Side-chain swaps in a nanobody against a BrnT family toxin

The nanobody covers a patch of a BrnT family toxin where strands carrying aliphatic and aromatic side chains meet helices and loops dotted with acidic residues.

Target sequence: MKFEWDENKRRANIRKHGVDFVDAASIFDGDVVVILDDRFEYGEARYIAFGLLRGKSIKVIVVAYTERGGNVRIISARKALKHEESFYFEQIAD

Starting nanobody: QVQLVETGGGLVQPGGSLRLSCAASGFRFKLYAMGWARQVPGKGLEWVSRIIGDTPIYYQDSVKGRFTISRDNAKSTVYLQMNSLKPEDTAVYYCAKHSPALLLRPDLWGQGTQVTVSS

This is the structural model for those sequences.
């Protein structure tokens, strides 16, 4: 699985959300929950991935992405809100 | 053992209906997007439908309004309800498990089930 992004957006995401796309990509090695992102007409399919980011503490993050040429193109990444954390853990529960 | 097993194919007359089932085992089914593809005689393999969670995200134009993809996570099963069947729907139908993030790249295919629509 290969990842790509706009470098300017990566730096902006660190400033705005405190999440580096390099670190966000790691959620795809674990249990990830994916839904369709239909908030806008994007001209291409976009998705939202929920996963665990490991660091000083484990946290749920939300990654907006699209599929391009067989790669995951990361658009944005941020910490999950409380209800999004609950959604993630509910979805991965057996 | 990771496995996908399709059932529900058969011979049906034009205008008829079939429900395909794909039983999954050996992986955490509910976390993966699932899909149906078909091999039409004289054509290549083509995508029919895809689903993430409970949300259908793709239908081929030729099946829109006639086919419905759904899933039951408790039974680890994905379905394709096929209504108003046409001779052009004759194909081997394959269930697919997609990779975690790459919804156009399947990890695993079933063995397929034959659907024949003929008088």
């Amino acid at each position: 699985m290969k990842f790509e992004w706009d470098e300017n957006k990566r730096r902006a995401n660190i400033r705005k959300h405190g999440v580096d796309f390099v670190d966000a990509a790691s959620i795809f090695d674990g249990d990830v929950v994916v839904i369709l992102d239909d908030r806008f007409e994007y001209g291409e399919a976009r998705y939202i991935a929920f996963g665990l980011l490991r660091g000083k503490s484990i946290k749920v993050i939300v990654v907006a992405y699209t599929e391009r040429g067989g790669n995951v193109r990361i658009i944005s990444a941020r910490k999950a809100l409380k209800h999004e954390e609950s959604f993630y853990f509910e979805q991965i529960a057996d | 053992q990771v496995q996908l097993v399709e059932t529900g194919g058969g011979l049906v007359q034009p205008g008829g209906s079939l429900r395909l089932s794909c039983a999954a085992s050996g992986f955490r089914f509910k976390l993966y997007a699932m899909g149906w593809a078909r091999q039409v005689p004289g054509k290549g393999l083509e995508w029919v439908s895809r689903i993430i969670g409970d949300t259908p995200i793709y239908y081929q134009d030729s099946v829109k309004g006639r086919f419905t993809i759904s899933r039951d996570n408790a039974k680890s099963t994905v379905y394709l309800q096929m209504n108003s069947l046409k001779p052009e729907d004759t194909a081997v139908y394959y269930c697919a498990k997609h990779s975690p993030a790459l919804l156009l790249r399947p990890d695993l295919w079933g063995q397929g089930t034959q659907v024949t629509v003929s008088s």

Numbering runs sequentially along each chain, not by an antibody scheme, and CDR1 to CDR3 are the nanobody's binding loops. All structures and changes in binding are computed, and none is confirmed by measurement. Each candidate is built from the working design, the best so far, and compared with it.

What follows from swapping alanine 101 to tyrosine and leucine 102 to histidine in CDR3? Predicted binding is far weaker. Ala101 originally nestles against the target's Met1, Phe28 and Tyr65, and Leu102 against its Glu67 and Gly70 to Val72. The candidate has no reliable pose, so crowding by tyrosine and poorer packing by histidine are only possible explanations.

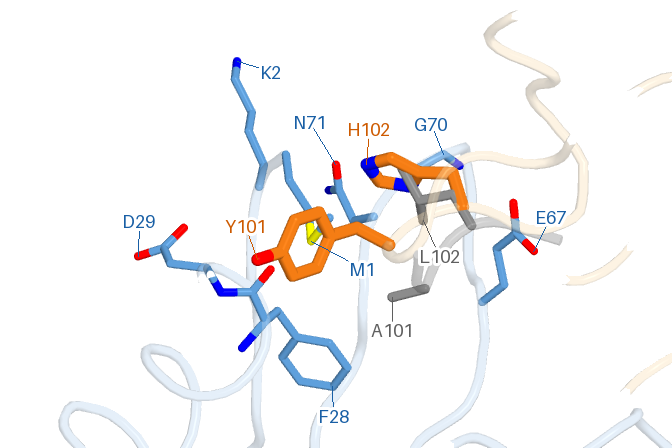
Alanine 101 to tyrosine and leucine 102 to histidine are overlaid on the earlier pose, with old side chains gray, new ones orange and target residues, including Met1, Phe28 and Glu67, blue. The close-ups each come from a single predicted structure, whose polar contacts are dashed; a bond that most other predictions lack is treated as absent in the text.

How about leucine 31 to threonine in CDR1 with leucine 103 to lysine in CDR3? The modelled interaction gets much weaker. Leu31 rests on the target's Asp31 and Ile92, and Leu103 on its Tyr47. More polar replacements may sacrifice that packing, though the candidate cannot be placed with confidence.

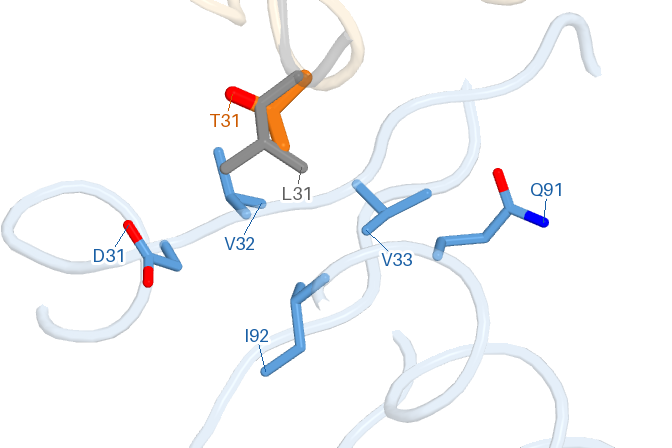
Leucine 31 to threonine is overlaid on the earlier pose near target Asp31 and Ile92.

What happens with arginine 28 to asparagine in CDR1 and proline 100 to leucine in CDR3? These swaps are predicted to diminish binding sharply. Arg28 forms a salt bridge with the target's Asp31 and a hydrogen bond to its Ile92 backbone, while Pro100 only grazes the surface. No dependable pose emerges, but short, neutral asparagine cannot supply that charge pairing.

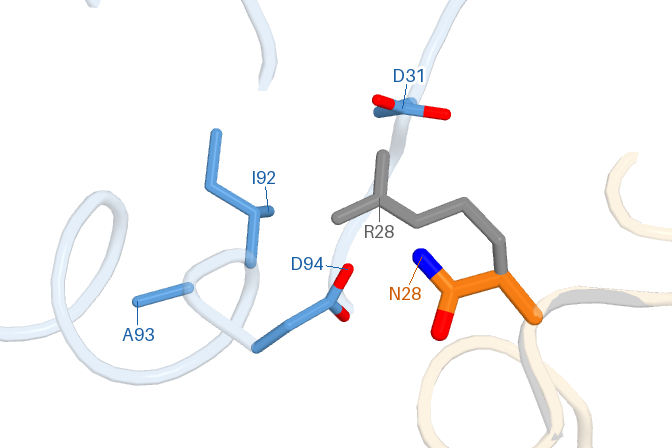
Arginine 28 to asparagine is overlaid on the earlier pose near target Asp31 and Ile92.

What do serine 99 to alanine and leucine 104 to glutamate do in CDR3? The modelled interaction gets stronger, and both swaps enter the working design. Position 99 has no lasting target contact either way. Glu104 keeps leucine's packing and backbone hydrogen bond with the target's Glu67, but brings like charges together. The binder's Leu102 gains contact with target Met1, yet the swapped residues' own contacts do not explain the gain.

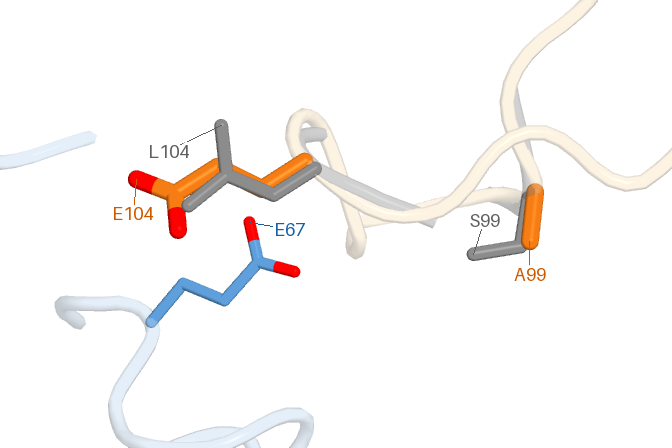
Leucine 104 to glutamate and serine 99 to alanine are shown with target Glu67.

How does glycine 53 to leucine in CDR2 fare alongside leucine 103 to phenylalanine? Predicted binding is stronger, so both are carried forward. Leu53 adds contact with the target's Val33. Phe103 retains packing on target Tyr47 and the backbone bond to target Glu67, and also reaches the neighboring Val34. Fuller coverage of these hydrophobic strands plausibly helps, although neither swap can be credited alone.

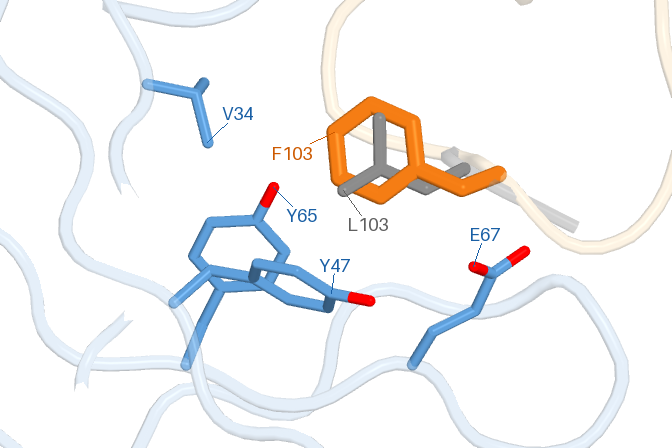
Leucine 103 to phenylalanine is shown with target Val34, Tyr47 and Glu67.

What comes of isoleucine 57 to leucine in CDR2 and histidine 98 to phenylalanine in CDR3? Predicted binding is about the same, and the working design stands. Either aliphatic residue at 57 lies against the target's Leu36, and neither ring at 98 holds a target contact, consistent with so little change.

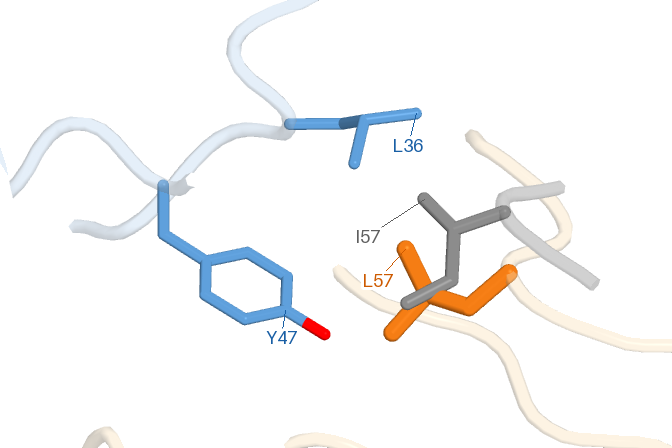
Isoleucine 57 to leucine is shown with target Leu36 and Tyr47.

What if the swaps are arginine 28 to phenylalanine and leucine 102 to tyrosine? The modelled interaction gets far weaker, with no trustworthy pose. Phenylalanine cannot replace the salt bridge to the target's Asp31, and tyrosine may fit less well than leucine among its Met1, Glu67 and Val72.

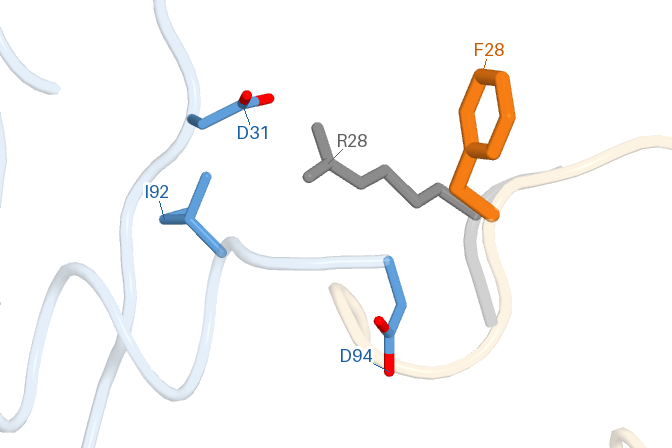
Arginine 28 to phenylalanine is overlaid on the earlier pose near target Asp31, Ile92 and Asp94.

Where do leucine 31 to valine and proline 100 to leucine lead? They are predicted to diminish binding. The shorter Val31 loses packing on the target's Asp31 and merely brushes its Val32 and Gln91. Leu100 meets target Val32 more fully than proline does, but that apparently fails to offset the lost reach or a less rigid CDR3.

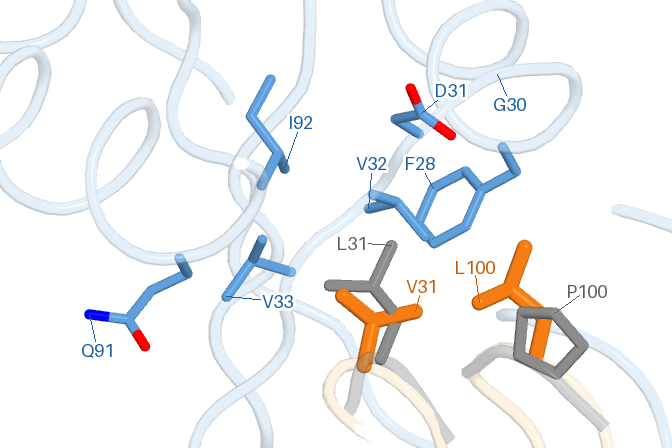
Leucine 31 to valine and proline 100 to leucine are shown with target Asp31, Val32 and Gln91.

What is the effect of isoleucine 52 to tyrosine in CDR2 with phenylalanine 103 to tyrosine? Predicted binding is much weaker. Both original side chains sit against the target's Val34 and Tyr47. Extra bulk and hydroxyl groups may suit this shared hydrophobic patch poorly, though the pose is too uncertain to tell.

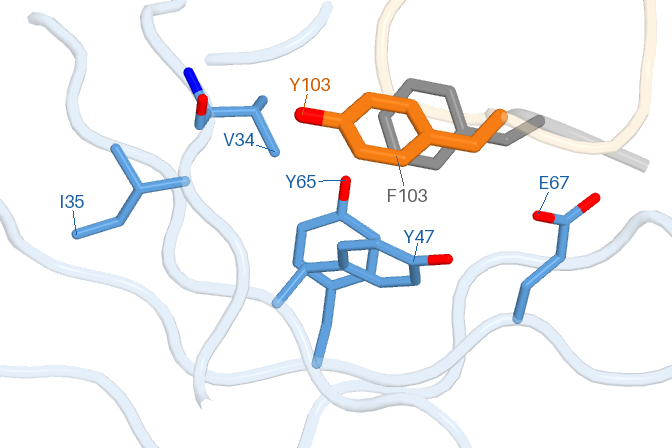
Phenylalanine 103 to tyrosine is shown with target Val34, Tyr47 and Glu67.

How does the design respond to histidine 98 to phenylalanine with proline 106 to alanine, both in CDR3? The pair is predicted to boost binding and joins the working design. Neither position steadily touches the target before or after, so contacts offer no explanation. An effect on loop shape is possible.

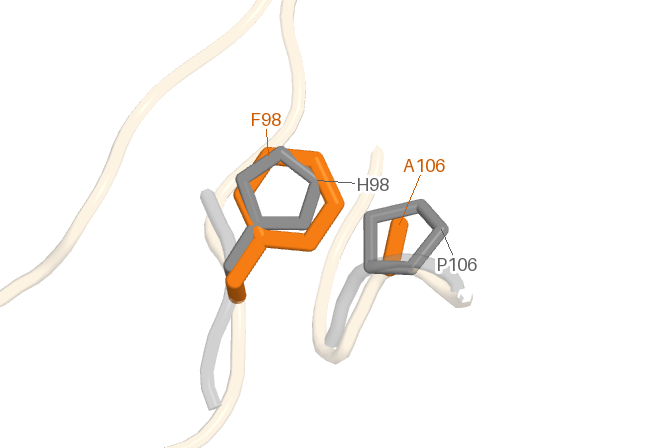
Histidine 98 to phenylalanine and proline 106 to alanine are shown, with no target residue near enough to draw.

What about leucine 102 to tyrosine with phenylalanine 103 to proline? The modelled interaction gets much weaker. Tyr102 keeps leucine's partners and adds a hydrogen bond to the target's Gly70 backbone. Pro103, however, loses target Val34, and binder positions 103 and 104 both lose their backbone bonds to target Glu67. Proline lacks an amide hydrogen and restricts the backbone, which may explain the disruption.

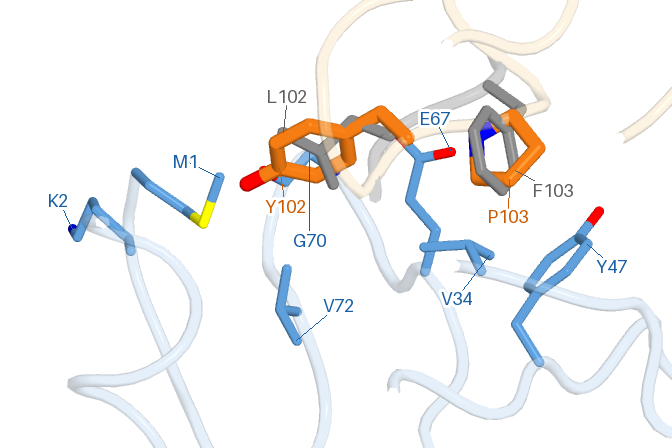
Leucine 102 to tyrosine and phenylalanine 103 to proline are shown with target Val34, Tyr47, Glu67 and Gly70.

How do arginine 28 to leucine and lysine 30 to arginine play out in CDR1? Predicted binding is far weaker, and the candidate finds no convincing placement. In the working design, Arg28 pairs with the target's Asp31, while Lys30 lies against its Gln91 and bonds to that backbone. An arginine at 30 seemingly cannot stand in for the one at 28.

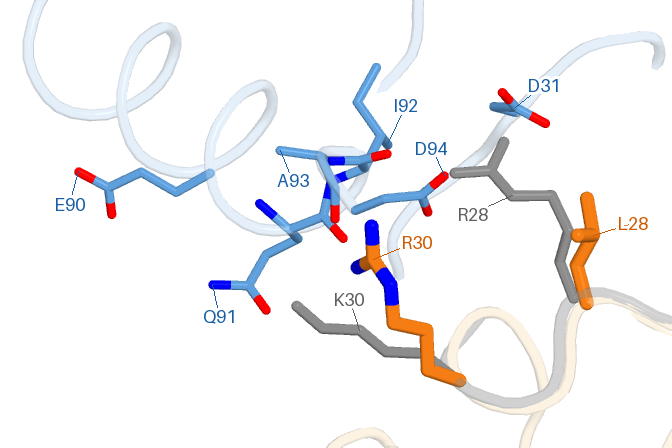
Arginine 28 to leucine and lysine 30 to arginine are overlaid on the earlier pose near target Asp31, Gln91 and Ile92.

What results from leucine 53 to glutamate and phenylalanine 103 to glutamine? They are predicted to diminish binding greatly. Leu53 by now only skims the target, as does Glu53. Gln103 holds on to the target's Tyr47 and Glu67 but loses its Val34, and the binder's Ala101 and Leu102 also shed packing. This suggests that the phenyl ring helps seat the loop, though the new charge may contribute.

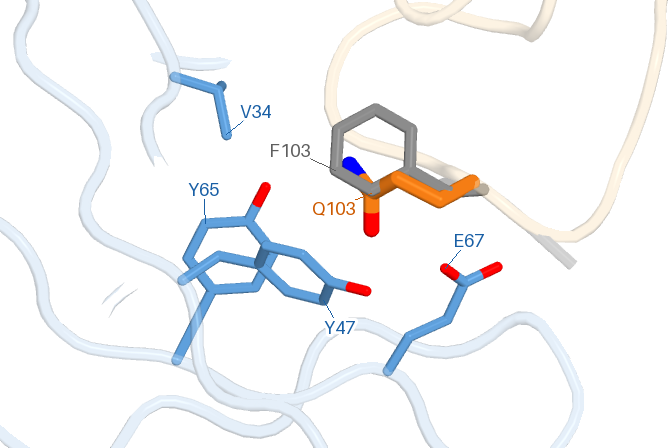
Phenylalanine 103 to glutamine is shown with target Val34, Tyr47 and Glu67.

What changes with phenylalanine 103 to histidine and arginine 105 to tyrosine in CDR3? The modelled interaction gets weaker. His103 adds a hydrogen bond to the target's Glu67, and Tyr105 bonds to its Gly70 backbone where arginine has no stable contact. However, position 103 loses target Val34 and the binder's Leu102 loses target Val72, so the new polar bonds appear not to repay the hydrophobic packing.

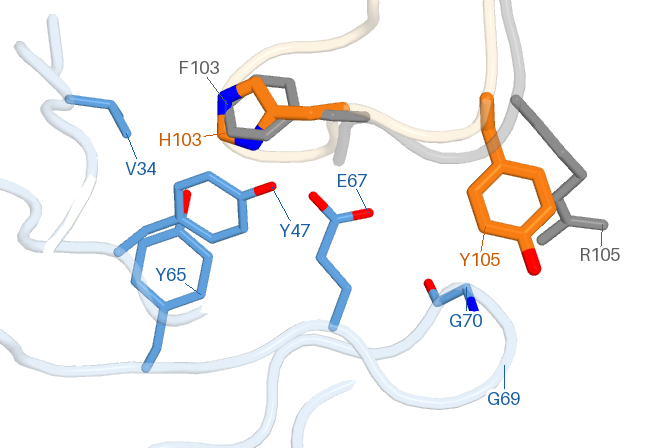
Phenylalanine 103 to histidine and arginine 105 to tyrosine are shown with target Val34, Glu67 and Gly70.

How does leucine 102 to glutamine do with glutamate 104 to leucine? Predicted binding is weaker. Gln102 bonds to the target's Gly70 backbone but no longer packs against that residue or its Val72. Leu104 removes the like charge beside target Glu67, yet loses the backbone bond to it. Either loss could matter.

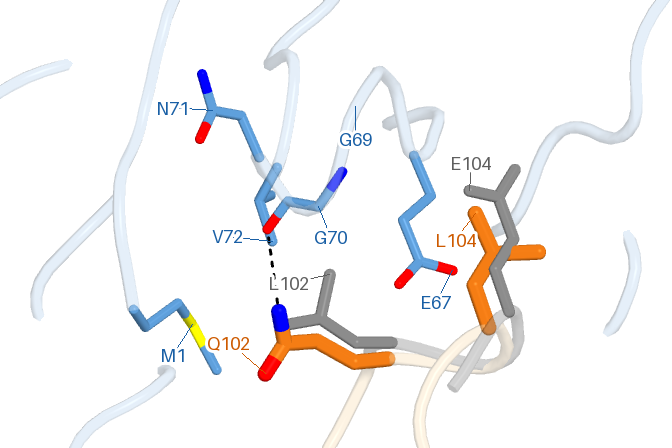
Leucine 102 to glutamine and glutamate 104 to leucine are shown with target Glu67, Gly70 and Val72.

What do leucine 102 to serine and glutamate 104 to aspartate bring? The modelled interaction gets far weaker. Small Ser102 forms a hydrogen bond with the target's Glu67 but gives up all of leucine's packing. Asp104 keeps the backbone bond and the like charge at that same glutamate without packing against it. Both side chains are probably too short to cover this surface.

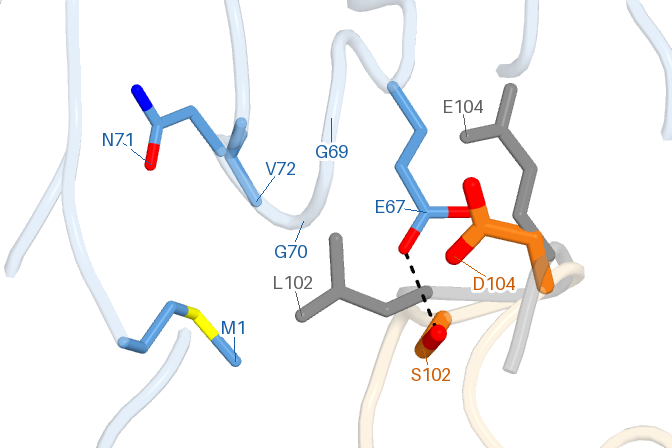
Leucine 102 to serine and glutamate 104 to aspartate are shown with target Met1, Glu67 and Val72.

The best design overall carries Leu53, Phe98, Ala99, Phe103, Glu104 and Ala106. Its predicted binding is far stronger than the starting nanobody's, and its interface is modelled with confidence.

Final nanobody: QVQLVETGGGLVQPGGSLRLSCAASGFRFKLYAMGWARQVPGKGLEWVSRIILDTPIYYQDSVKGRFTISRDNAKSTVYLQMNSLKPEDTAVYYCAKFAPALFERADLWGQGTQVTVSS

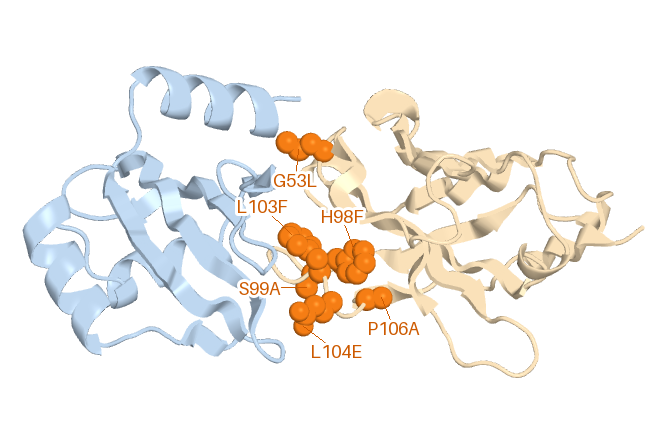
The whole final complex is shown with the target pale blue, the binder pale orange and side chains that differ from the start as orange spheres.

The predictions favor a binder whose CDR3 places small Ala101 against the target's Phe28 and Tyr65, hydrophobic Leu102 against its Met1 and Val72, and Phe103 across its Val34 and Tyr47, while the backbone at 103 and 104 bonds to target Glu67. Aliphatic Ile52 and isoleucine or leucine at 57 extend the binder's coverage of the strands. In CDR1, they favor keeping positive Arg28 and nonpolar Leu31 at target Asp31, with Lys30 at target Gln91.

Because the swaps come in pairs, these preferences are inferences. The predictions argue against removing the binder's charge at 28, enlarging 52 or 101, putting proline at 103, or trading hydrophobic packing at 102 and 103 for polar side chains, even ones that add hydrogen bonds.